Researcher: The target is a C-type lectin domain-containing protein from Acrobeloides nanus.

Target sequence: MAVPPPCGGGTGFVQSNVTQNKFYCVPDMHANYFDASVECVSKTVTNFMGSLVSIDNVFENGDITALLRTLSNTPLQFFIGLHYEGAKRGWEWTNGDKQNYTNWSAGYPVQDNEANCVTLIKTTGTWTNTYCDDNNVLTFVCEMIYTGS

Starting minibinder: MTNWRRIFRRLADALEKRFRDSNRSVDFDFGGEDFDFDPEDFDDFLEEEFDYILDNIEEDPSKETIRYYFYFIQALFRALAQR

Modeller: All structures and outcomes here are computed predictions, with nothing measured in a lab.

Researcher: What does Glu58→Pro do in the binder's second helix?

Modeller: It comes out far behind the starting design, our reference, with no reliable complex predicted. Glu58 has no lasting target contact, so the cause may be internal: proline lacks a backbone amide hydrogen and can distort a helix.

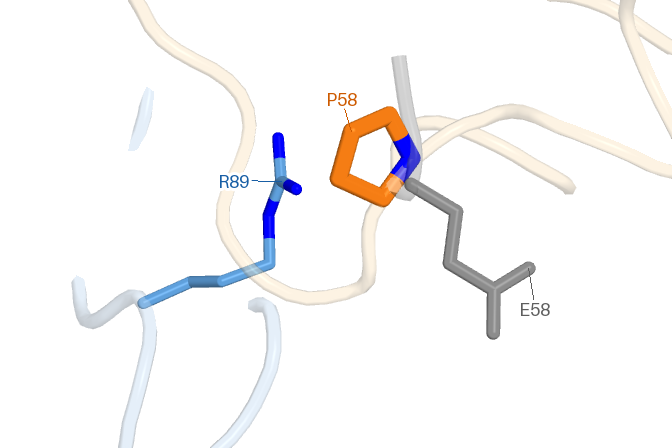
Glu58→Pro overlaid on the reference near target Arg89, with the old side chain gray, the new one orange and target residues blue. The close-ups each come from a single predicted structure, whose polar contacts are dashed; only those that persist from model to model count as bonds in the text.

Researcher: And Pro61→Phe/Phe70→Arg/Tyr71→Ile, in a loop and the third helix?

Modeller: That variant is predicted to bind far worse and finds no convincing placement. In the reference, Pro61 grazes target Arg89, Phe70 lies against target Val41, Ser51 and Asn95, and Tyr71 meets target Met49. Losing two aromatic rings and adding charge there could be costly, but the three effects can't be separated.

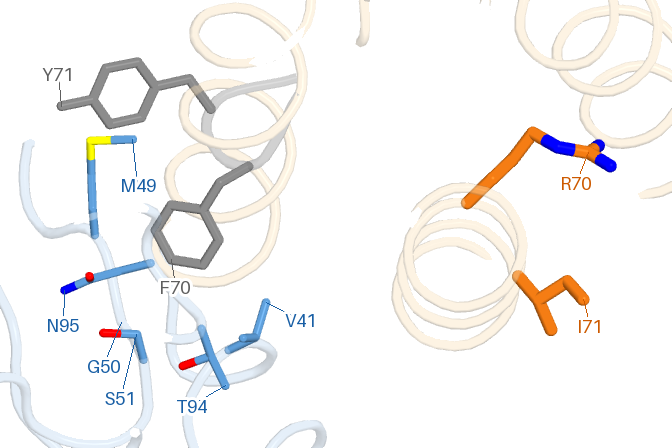
Phe70→Arg/Tyr71→Ile overlaid on the reference beside target Val41, Met49, Ser51 and Asn95.

Researcher: How about Leu11→Asn/Arg18→Lys/Gln82→Arg?

Modeller: It falls far behind in the prediction, without a dependable pose. Leu11, in the first helix, covers target Val38 and Val41, a greasy patch that polar asparagine probably suits poorly. Arg18's light touch on target Ser42 and Gln82's hydrogen bond to target Thr46 are also at stake.

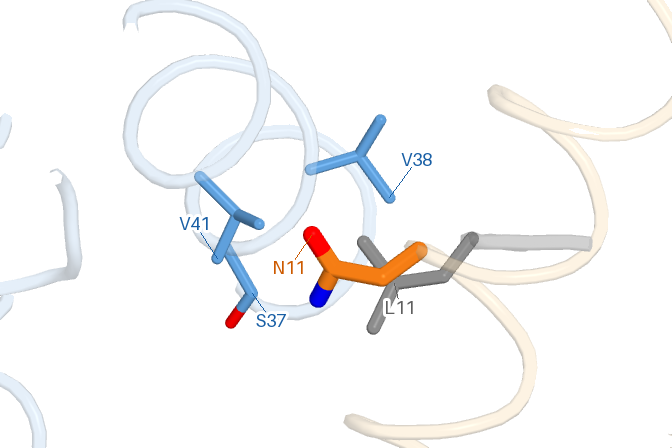
Leu11→Asn overlaid on the reference by target Val38 and Val41.

Researcher: What happens with Ile7→Leu/Arg10→Pro/Ile66→Val?

Modeller: Predicted binding is far worse, and the pose is uncertain. Ile7 and Arg10 normally rest on target Phe34, and Arg10 forms a salt bridge with target Asp35. Proline removes that charge and may kink the first helix, though the other substitutions could contribute. Ile66 only skims target Arg89 and Glu92.

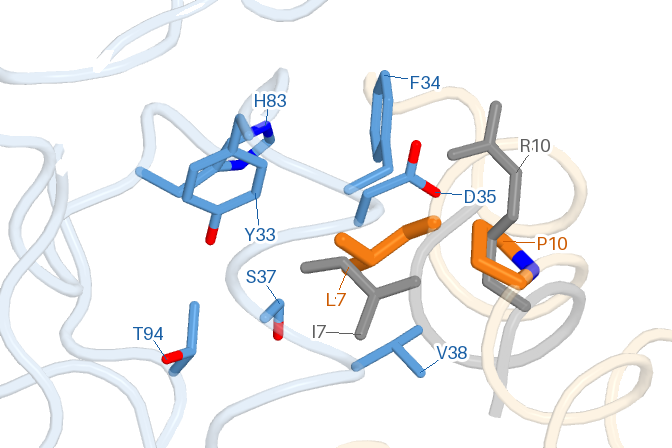
Ile7→Leu/Arg10→Pro near target Phe34 and Asp35.

Researcher: And Arg6→Met/Tyr71→Phe/Gln82→Phe?

Modeller: This comes out far behind, with no trustworthy complex predicted. The original residues contact target Phe34, Met49 and Thr46, respectively. Each replacement is less polar, and a phenylalanine side chain can't make Gln82's hydrogen bond, but no single cause is isolated.

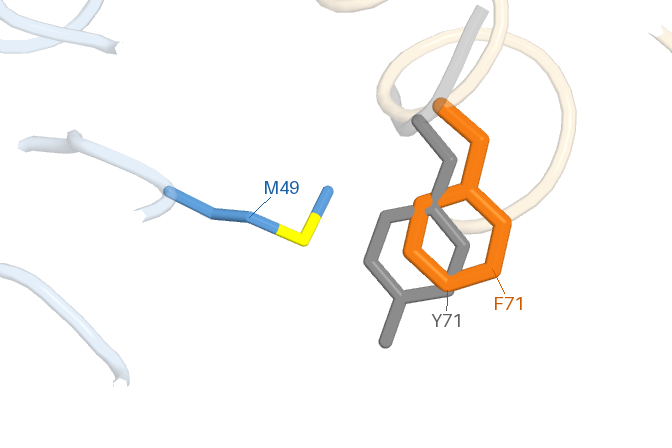
Tyr71→Phe overlaid on the reference next to target Met49.

Researcher: What about Ile57→Val, in the second helix?

Modeller: It is predicted to bind worse. Neither residue keeps a contact with the target, so the interface offers no explanation. Removing a carbon might loosen the binder's own packing.

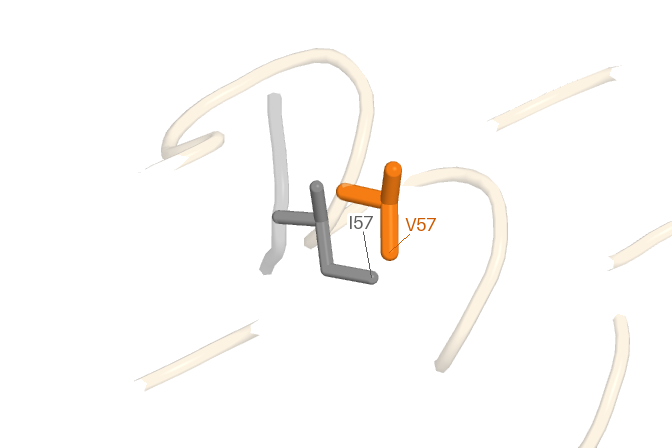
Ile57→Val with the reference overlaid on the variant's pose and no target residue close enough to draw.

Researcher: How does Arg78→Ala fare, in the third helix?

Modeller: It comes out far ahead in the prediction and becomes the reference. Arg78 lies against target Val45 and Thr46, while alanine touches only Val45. Elsewhere, binder Ile7 gains a contact with target Thr94. My inference is that a small side chain lets the helix settle more comfortably against this target loop.

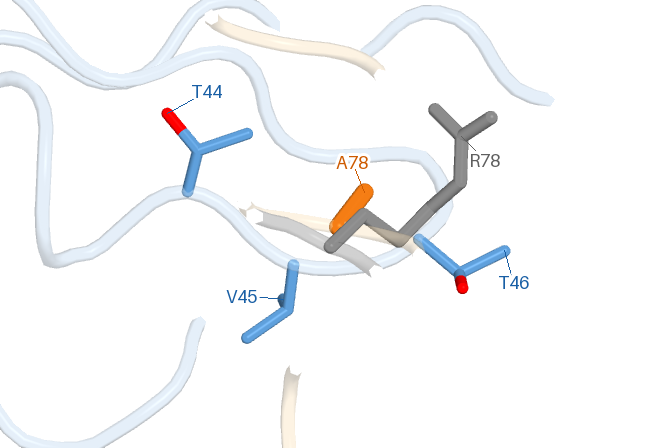
Arg78→Ala facing target Thr44, Val45 and Thr46.

Researcher: With Ala78 in place, what does Ile7→Phe/Arg10→Phe/Asp60→Trp do?

Modeller: The prediction puts it far behind, with no settled pose. Ile7 fits among target Phe34, His83 and Thr94, where a ring may be too bulky. The variant also gives up two salt bridges, from Arg10 to target Asp35 and from Asp60 to target Arg89. Any of these could matter.

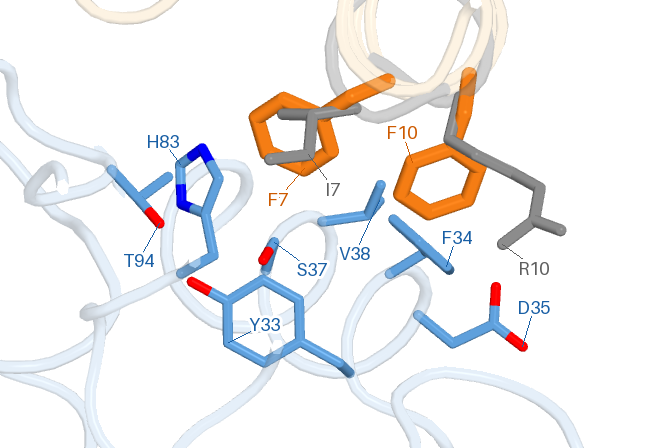
Ile7→Phe/Arg10→Phe overlaid on the reference among target Phe34, Asp35, His83 and Thr94.

Researcher: And Asp60→Glu/Gln74→Val/Ala78→His?

Modeller: It is predicted to bind far worse, and its placement is unreliable. Glutamate keeps the charge that pairs Asp60 with target Arg89, but has a longer reach. Gln74 touches target Met49 and hydrogen-bonds to the backbone of target Gly50, a bond valine's side chain can't form. Histidine adds bulk beside target Val45. Their shares of the loss are unknown.

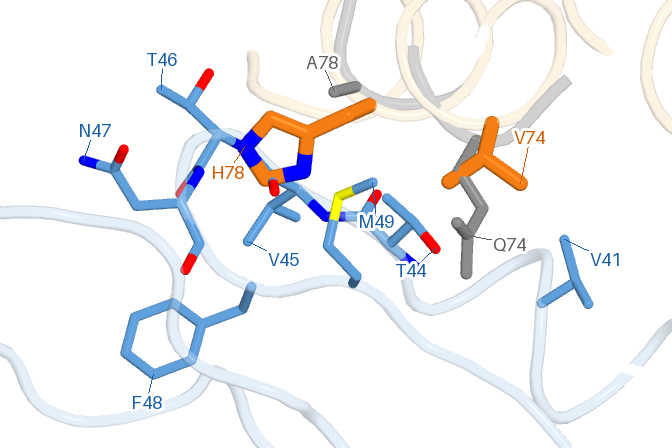
Gln74→Val/Ala78→His overlaid on the reference near target Val45 and Met49.

Researcher: What about Phe77→Thr, in the third helix?

Modeller: That substitution alone leaves the design far behind, with no credible complex predicted. Phe77 spreads its ring over target Val41 and Ser42. Threonine, smaller and more polar, probably can't replace that hydrophobic cover.

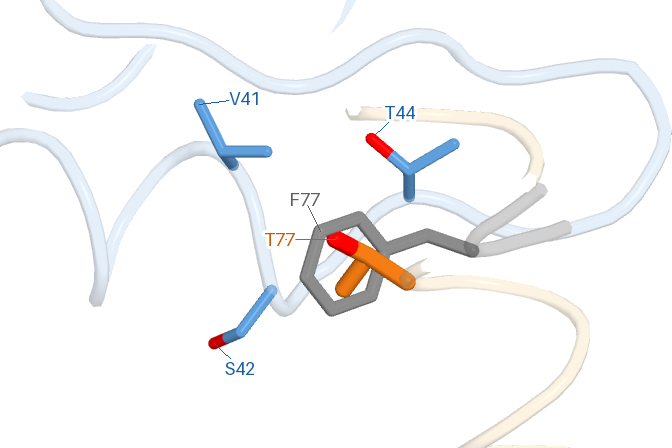
Phe77→Thr beside target Val41 and Ser42.

Researcher: How does Asn3→Arg/Leu11→Arg/Ala78→Tyr compare?

Modeller: Far worse binding is predicted, without a well-defined pose. Asn3 sits against target Phe34 and His83 and hydrogen-bonds to the backbone of target Tyr84. All three replacements are larger, and Arg11 would bring charge to target Val38 and Val41. Crowding and buried charge are both plausible causes.

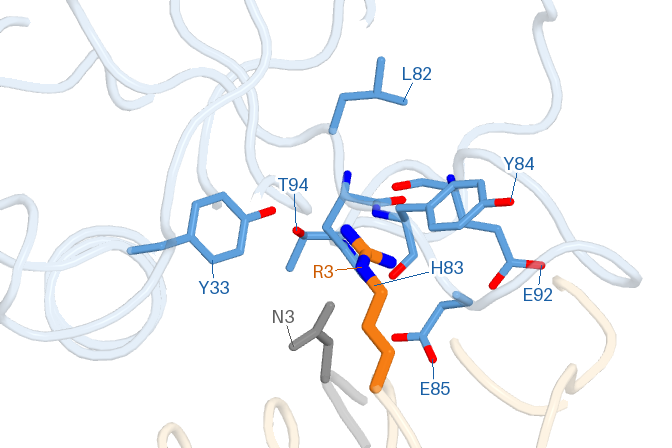
Asn3→Arg overlaid on the reference near target Tyr33, His83 and Tyr84.

Researcher: And Phe77→Tyr?

Modeller: It lands far behind in the prediction. The ring still meets target Val41 and Ser42, and binder Ile7 loses target Thr94, which hardly explains so large a drop. The added hydroxyl may be poorly accommodated. Together with the threonine result, this suggests the site prefers a large, wholly nonpolar side chain.

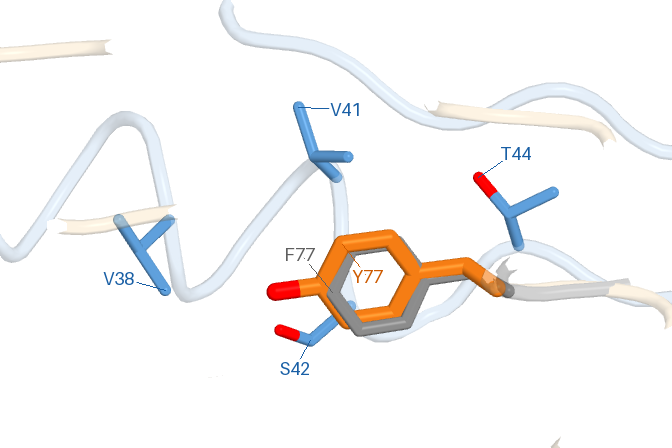
Phe77→Tyr near target Val38, Val41 and Ser42.

Researcher: What does Ala78→Trp do?

Modeller: It is predicted to bind far worse. Tryptophan keeps alanine's contact with target Val45 and also reaches target Thr46, even hydrogen-bonding to it. Extra contacts needn't mean a better fit: as with arginine, the bulk may hinder the helix's seating.

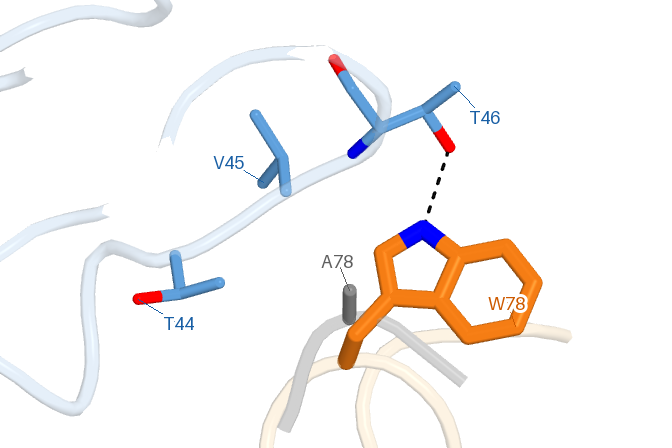
Ala78→Trp facing target Val45 and Thr46.

Researcher: And Arg6→Lys, in the first helix?

Modeller: It comes out about level in the prediction, so the reference keeps arginine. Both long, positive side chains lean on target Phe34. Binder Ile7 loses target Thr94 here too, which suggests that contact isn't decisive.

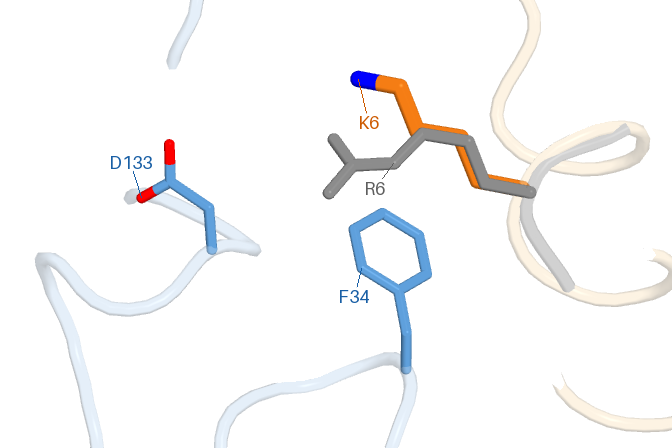
Arg6→Lys near target Phe34 and Asp133.

Researcher: How about Ala78→Lys?

Modeller: The variant trails far behind, with no reliable pose predicted. A long, charged chain replaces the methyl group against target Val45. Since uncharged tryptophan also fares poorly, size seems the likeliest common problem.

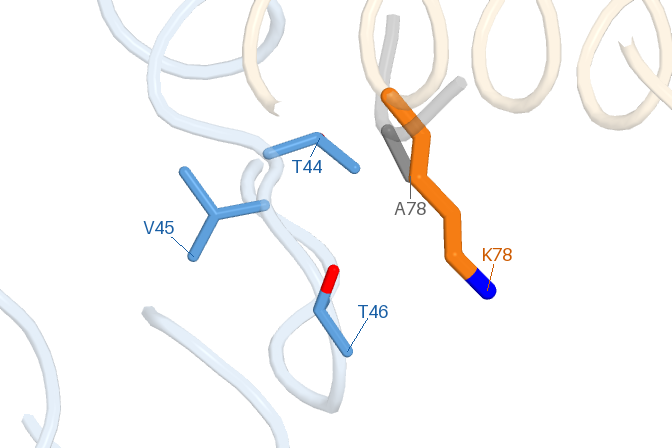
Ala78→Lys facing target Thr44, Val45 and Thr46.

Researcher: What happens with Asn3→Val/Asp44→Ser/Lys63→Glu?

Modeller: It is predicted to bind better and becomes the reference. Val3 gives up asparagine's hydrogen bond to target Tyr84, but keeps target Phe34 and His83 and adds Tyr33, an aromatic setting that suits a nonpolar group. Lys63, in the third helix, touches target Glu92, whereas Glu63 forms a salt bridge with target Lys98. Binder position 44 has no steady target contact in either form.

Other contacts shift as well. Trp4 gains a hydrogen bond to target His83, Arg6 pairs with target Asp133, and Ala78 reaches target Thr44. Meanwhile, Trp4 loses target Trp93, Ile7 loses target Thr94, and Asp60 loses its salt bridge to target Arg89. No one substitution can take the credit.

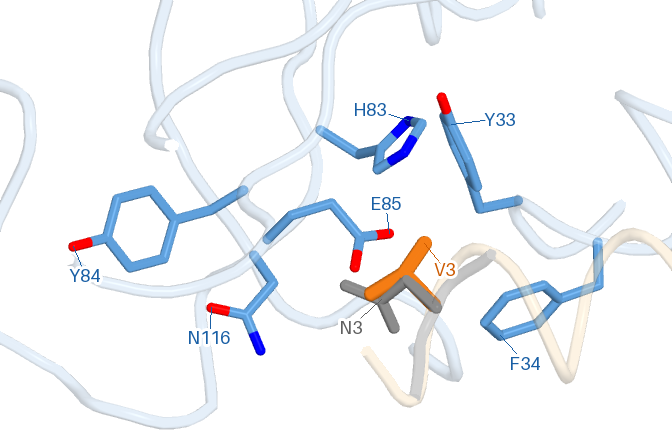
Asn3→Val among target Tyr33, Phe34, His83 and Tyr84.

Researcher: Which design is best overall?

Modeller: The one carrying Asn3→Val/Asp44→Ser/Lys63→Glu/Arg78→Ala. It is predicted to bind far better than the start, with a confidently modelled interface.

Final sequence: MTVWRRIFRRLADALEKRFRDSNRSVDFDFGGEDFDFDPEDFDSFLEEEFDYILDNIEEDPSEETIRYYFYFIQALFAALAQR

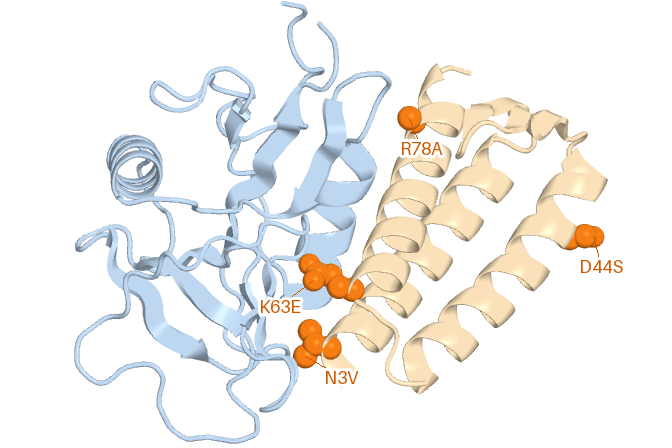
The final complex, with the target pale blue, the binder pale orange and side chains that differ from the start as orange spheres.

Researcher: So what does this target want from a binder?

Modeller: The predictions favor two helices presenting nonpolar side chains. On the first, Val3 and Ile7 meet target Tyr33 and Phe34, Trp4 lies against target His83 and Glu85 while hydrogen-bonding to Glu92, and Leu11 covers target Val38 and Val41. On the third, Phe70 and Phe77 share target Val41, and Tyr71 meets target Met49. The clearest preferences, from single substitutions, are phenylalanine at binder position 77 and small alanine at 78.

Around these, the favored design matches charges: binder Arg6, Arg10, Asp60 and Glu63 pair with target Asp133, Asp35, Lys88 and Lys98, respectively, although lysine does about as well at position 6 in the earlier reference. Binder Gln74 and Gln82 hydrogen-bond to target Gly50 and Thr46. Most of these roles rest on modelled contacts and combined substitutions, so they are less certain.

The predictions disfavor bulk at binder position 78, hydroxyl-bearing replacements at 77, proline within helices and, more tentatively, polar residues at 11. Even positions without target contacts, such as Ile57 and Glu58, deserve care.